# Mutating a minibinder against a DUF4406 domain-containing protein

The target is a DUF4406 domain-containing protein.

Target sequence: MNKKIYISGAIAHYDMDERKAAFKAAEERLKAKGYHPINPFNNGLPQPGDWRKHMKVDIGLLLQCDYIYMLKDWWVSKGAKLELDVATSCGIQPVFEEEERKTCCICGKEIEGMGNNPYPVRTEGRCCRYCNYTVVLPERIRLSKQDRYEQGKTDD

Starting binder: MKLIDKILDVAQEILKYVFNGEIDKAKKLAKKFYDKYTKKMSKKSLKELIKKEKYETLRNHAKKKGKNRSEEQIDDRAEETADDIMFLLLLGNQ

Every structure here, and every verdict on whether a mutation strengthens, weakens or preserves binding, is computed rather than measured.

## Round 1: L8K

Leu8, in the binder's first helix, rests against the target's Ile141, Ser144 and Lys145. Is the L8K version a better binder than the starting design?

Prediction: No, it's a far poorer binder. No reliable complex emerges. Lysine probably spoils a hydrophobic contact while bringing positive charge close to the target's Lys145.

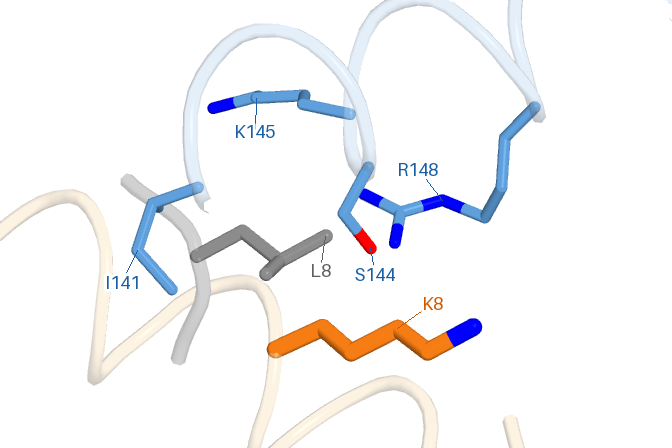
L8K, with the old side chain gray, the new one orange, and target residues Ile141, Ser144, Lys145 and Arg148 blue. Only one of the repeated predictions is pictured each time, with dashes for its possible hydrogen bonds; the text goes by what most predictions agree on, which may be fewer bonds.

## Round 2: M1R

The binder's Met1, in a loop, makes a backbone hydrogen bond to the target's Asp155. Does M1R improve binding, or is it a liability?

Prediction: It's a severe liability. The binder's placement becomes uncertain. A backbone bond doesn't explain a side-chain preference, though repulsion from the target's Arg148 or Lys153 might.

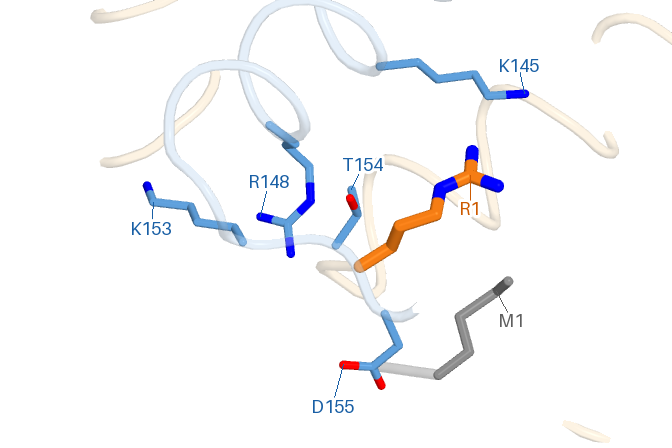
M1R, laid onto the earlier pose, with target Arg148, Lys153 and Asp155.

## Round 3: E53N

Glu53, in binder helix 3, hydrogen-bonds to the target's Ser144 and lies against its Arg148. How does E53N compare with the current lead, still the starting design?

Prediction: It probably matches the lead. Asn53 only grazes those residues, while the binder's Ile4 gains contact with target Arg148. The glutamate seems dispensable, but the mutation is not kept.

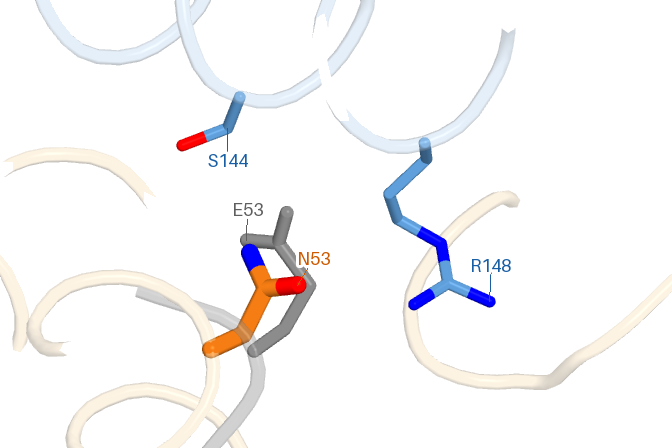
E53N beside target Ser144 and Arg148.

## Round 4: K2R and R69K

In the binder's loops, Lys2 sits near the like-charged target Arg148, and Arg69 brushes target Asp15 and Tyr119. Do K2R and R69K make a better binder?

Prediction: No, a much poorer one. The complex cannot be modelled with confidence. Both mutations preserve charge, and the old contacts don't explain the drop.

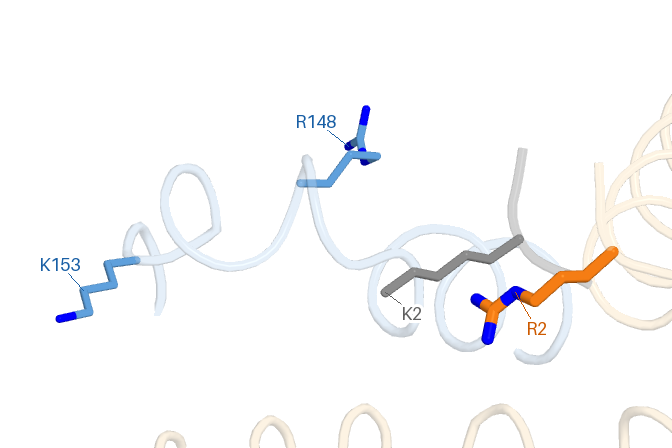
K2R with target Arg148 and Lys153.

## Round 5: M1K and K2Q

Recall that binder Met1 has a backbone bond to target Asp155, and binder Lys2 lies near target Arg148. Do M1K and K2Q together help or hurt?

Prediction: They hurt badly. No trustworthy pose is found. Positive charge at position 1 may be unwelcome, as with M1R, but the two mutations cannot be separated.

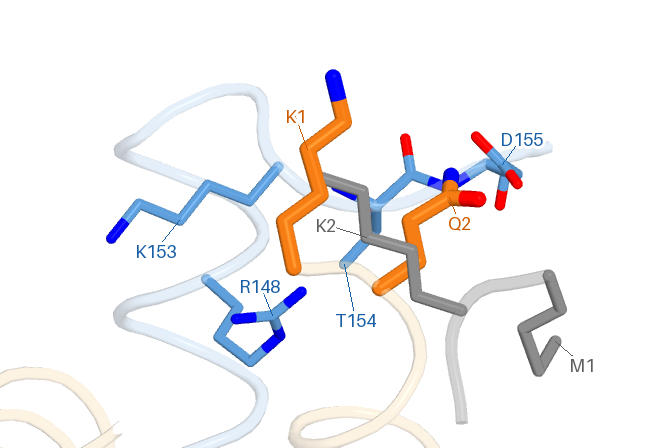
M1K and K2Q, laid onto the earlier pose, with target Arg148, Lys153 and Asp155.

## Round 6: E53D and I85V

Binder Glu53 contacts the target's Ser144 and Arg148, while Ile85, in binder helix 4, just reaches the target's Leu137 and Ile141. How does E53D with I85V fare against the current lead?

Prediction: It probably underperforms. The docking is uncertain. Each side chain loses a carbon, and either shortening could be responsible.

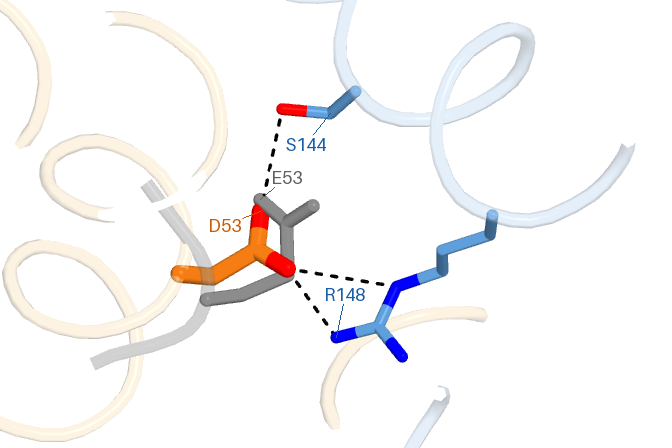
E53D next to target Ser144 and Arg148.

## Round 7: F87V

Phe87, in binder helix 4, leans on the target's Tyr133. Is the F87V version a better binder?

Prediction: No, they're on par. Val87 hardly reaches that tyrosine, which suggests the contact between the rings adds little. The lead is unchanged.

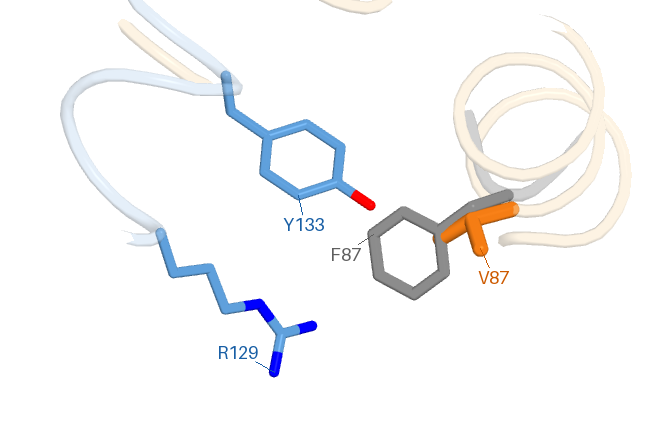
F87V with target Arg129 and Tyr133.

## Round 8: H61Y

His61, in binder helix 3, hydrogen-bonds to target Tyr119 and packs against it and target Leu143. Is H61Y an improvement or a liability?

Prediction: Neither; it's neutral. Tyr61 keeps the packing and adds target Pro120 but loses the hydrogen bond, perhaps an even trade. Histidine stays.

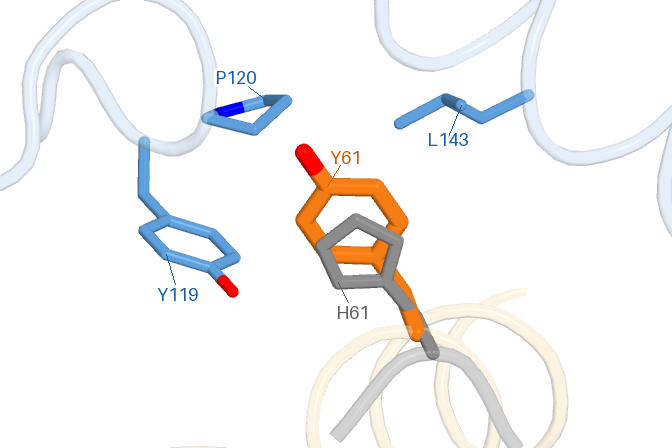
H61Y among target Tyr119, Pro120 and Leu143.

## Round 9: I85Y

The binder's Ile85 makes only glancing contact with the target's Leu137 and Ile141. How does I85Y measure up to the current lead?

Prediction: It probably falls short. No dependable pose results. A bulky, polar ring may not fit where isoleucine does.

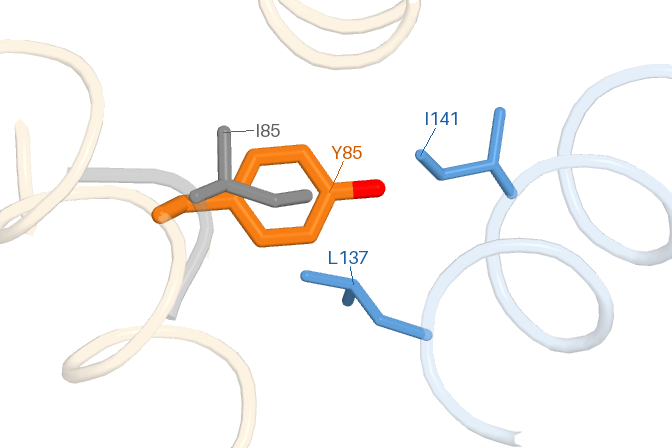
I85Y near target Leu137 and Ile141.

## Round 10: Q12F and D75Y

Gln12, in binder helix 1, touches and hydrogen-bonds to target Lys145. Asp75, in binder helix 4, forms a salt bridge with target Lys78. Do Q12F and D75Y give a better binder?

Prediction: No, a poorer one. Its placement is unreliable. Both target lysines would lose a polar partner to an aromatic ring, and either loss might matter.

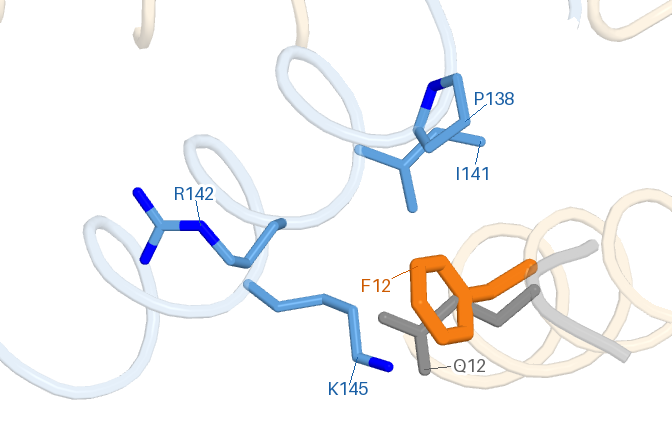
Q12F with target Pro138, Ile141, Arg142 and Lys145.

## Round 11: R77K

Arg77, in binder helix 4, lies against the target's Tyr119. Does R77K improve binding or weaken it?

Prediction: Neither; it's neutral. Lys77 still meets that tyrosine and also touches target Asn117, so either long, positive side chain seems to serve. The lead keeps arginine.

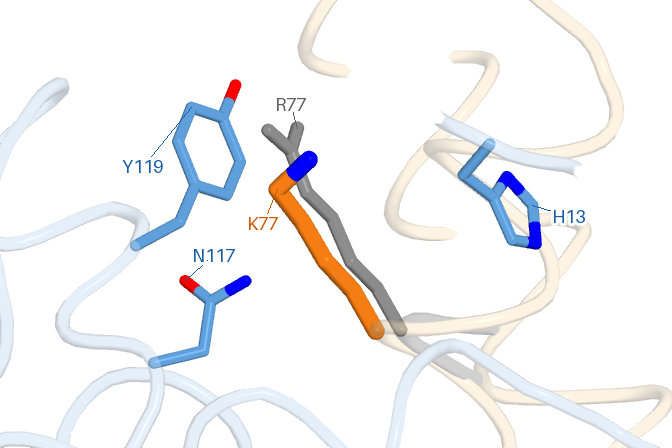
R77K with target His13, Asn117 and Tyr119.

## Round 12: D84T

Asp84, in binder helix 4, hydrogen-bonds to the target's Asn132 and Tyr133 and nestles against its Tyr133 and Leu137. How does D84T compare with the current lead?

Prediction: It probably underperforms. No convincing complex forms. Threonine, uncharged and branched near the backbone, likely cannot reproduce the carboxylate's hydrogen bonding.

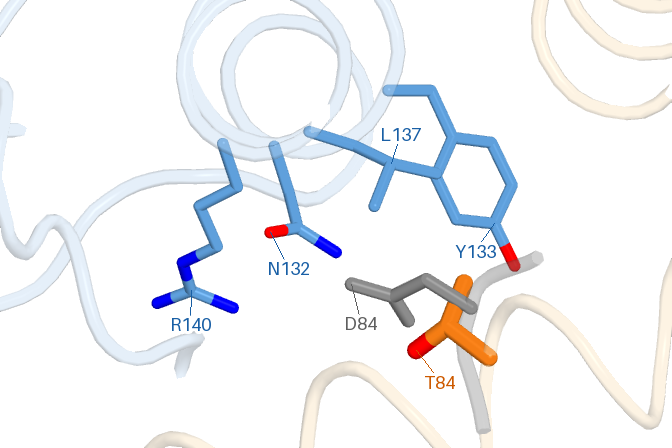
D84T with target Asn132, Tyr133, Leu137 and Arg140.

## Round 13: L58Y and F87T

Leu58, in binder helix 3, contacts target Tyr119, and binder Phe87 contacts target Tyr133. Is the version with L58Y and F87T better than the current lead?

Prediction: Yes, it's the better binder, and it becomes the lead. Tyr58 spans target Tyr119 and Arg140, while Thr87 only skims target Tyr133. Binder Asn60 gains packing against target Asp147, and binder Glu80 loses its bond to the backbone of target Asn117. Aromatic rings pair well with arginine, so Tyr58 may contribute, but neither mutation is tested alone.

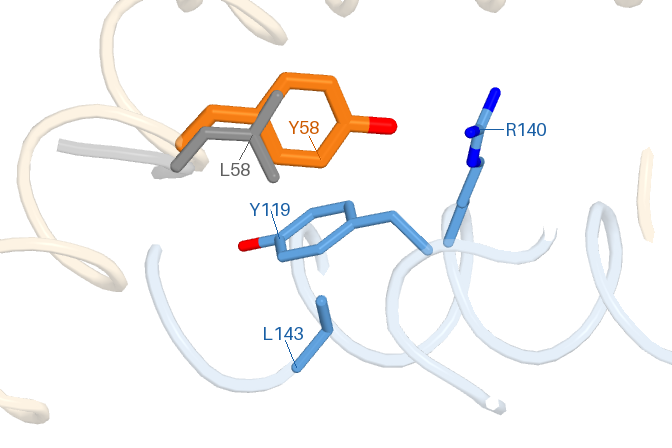
L58Y with target Tyr119, Arg140 and Leu143.

## Round 14: L15V

Leu15, in binder helix 1, covers the target's Tyr133, Leu137 and Pro138. Does L15V help binding, or is it a liability?

Prediction: Neither; it's neutral. Val15 retains only target Pro138, and binder Gln12 loses contact with target Ile141. A smaller hydrophobic residue apparently suffices, though leucine is kept.

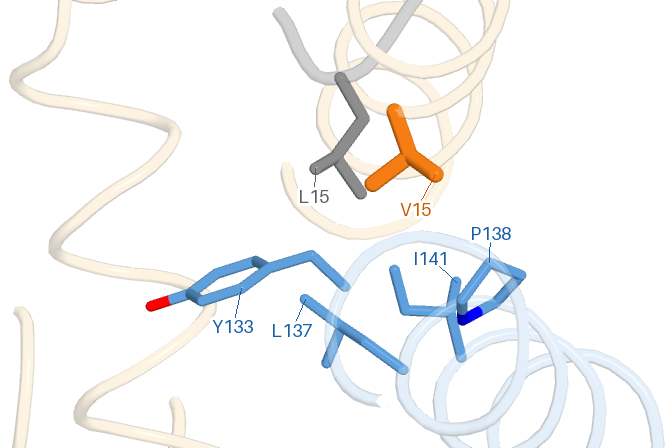
L15V with target Tyr133, Leu137, Pro138 and Ile141.

## Round 15: F19N

Phe19, in binder helix 1, sits against the target's Thr134. How does F19N fare against the current lead?

Prediction: It probably outperforms the lead, and is carried forward. Asn19 keeps that contact and hydrogen-bonds to the backbone of target Tyr133, a residue binder Val18 now touches too. These gains seem to outweigh the losses: binder Asp84 no longer bonds to that tyrosine, and binder Gln12 stops packing against target Ile141 and Lys145.

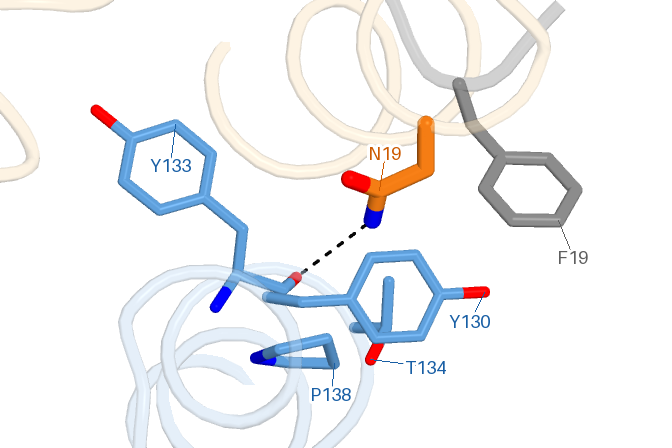
F19N with target Tyr130, Tyr133, Thr134 and Pro138.

## Round 16: T57I and Q73I

In the current lead, Thr57 of helix 3 meets target Leu143 and Ser144, hydrogen-bonding to the serine. Gln73 of binder helix 4 meets target Ala12 and His13, bonding to the alanine's backbone. Do T57I and Q73I make a better binder?

Prediction: No, a far poorer one. Ile57 keeps its packing, Ile73 touches only target His13, and both hydrogen bonds vanish. Binder Asp5 also loses its salt bridge to target Arg148. New packing elsewhere, such as binder Tyr58 on target Leu143, apparently cannot replace these polar links. Neither mutation can be blamed alone.

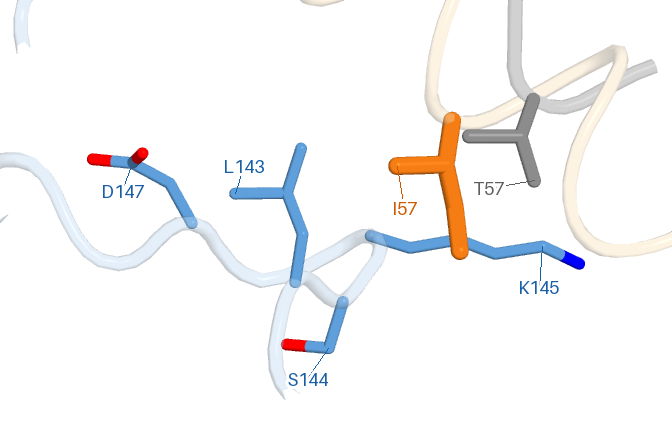
T57I with target Leu143, Ser144, Lys145 and Asp147.

## Round 17: K54A

Lys54, in binder helix 3, hydrogen-bonds to target Ser144 and the backbone of target Arg140. Does K54A improve binding, or is it a liability?

Prediction: It improves binding and is kept. Ala54 scarcely reaches the serine. The binder's Thr57 and Arg77 gain contact with target Asp147 and Asn117 respectively, while binder Asp75 loses its bridge to target Lys78. The contacts don't readily explain the gain; perhaps confining a lysine near target Arg140 costs more than its hydrogen bonds repay.

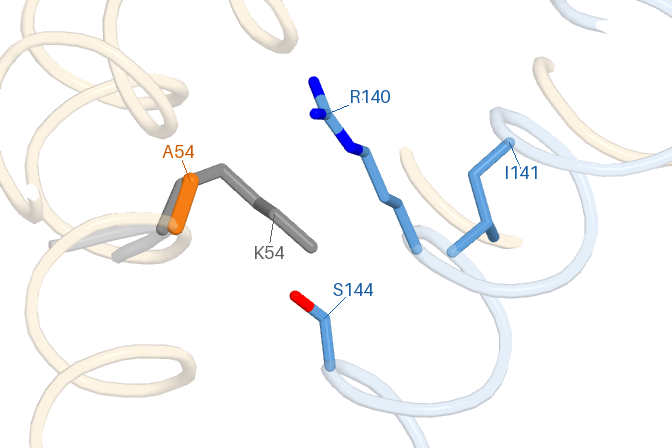
K54A with target Arg140, Ile141 and Ser144.

## The best design: F19N, K54A, L58Y and F87T

With these four mutations, the design is predicted to bind far better than the start, and its interface is modelled with confidence.

Final binder: MKLIDKILDVAQEILKYVNNGEIDKAKKLAKKFYDKYTKKMSKKSLKELIKKEAYETYRNHAKKKGKNRSEEQIDDRAEETADDIMTLLLLGNQ

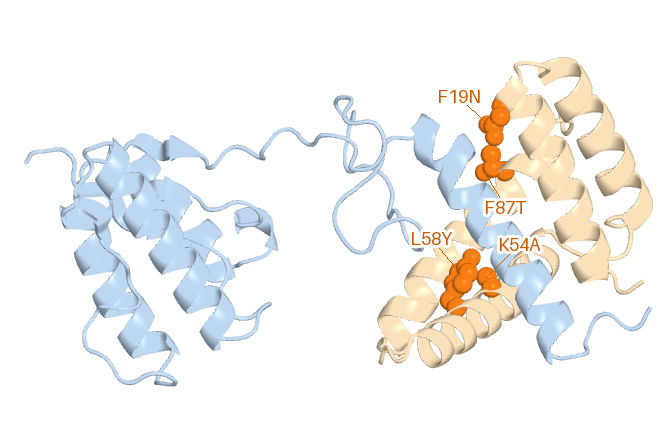
The final complex, target pale blue and binder pale orange, with the side chains changed by F19N, K54A, L58Y and F87T as orange spheres.

## What does this target want from a binder?

The predictions favor a binder that grips the target's helical stretch from Asn132 to Glu150 and its loop around Tyr119. In binder helix 1, that means hydrophobic Leu8 against target Ile141, leucine or valine at 15, and asparagine at 19 to bond with the target backbone. The binder's acidic Asp5 and Asp9 pair with target Arg148 and Lys145, though neither is varied.

In binder helix 3, the favored design has a small residue at 54, threonine at 57 bonded to target Ser144, and rings at 58 and 61 against target Tyr119. In helix 4, binder Asp84 bonds to target Asn132 and binder Glu80 pairs with target Arg140. The binder tolerates asparagine at 53, lysine at 77 and a smaller residue at 87.

The predictions disfavor positive side chains at binder positions 1 and 8, threonine at 84 and tyrosine at 85. They also argue against the paired swaps of polar residues for aromatic or hydrophobic ones at 12 and 75, or at 57 and 73. Even conservative pairs, K2R with R69K and E53D with I85V, are predicted to weaken binding.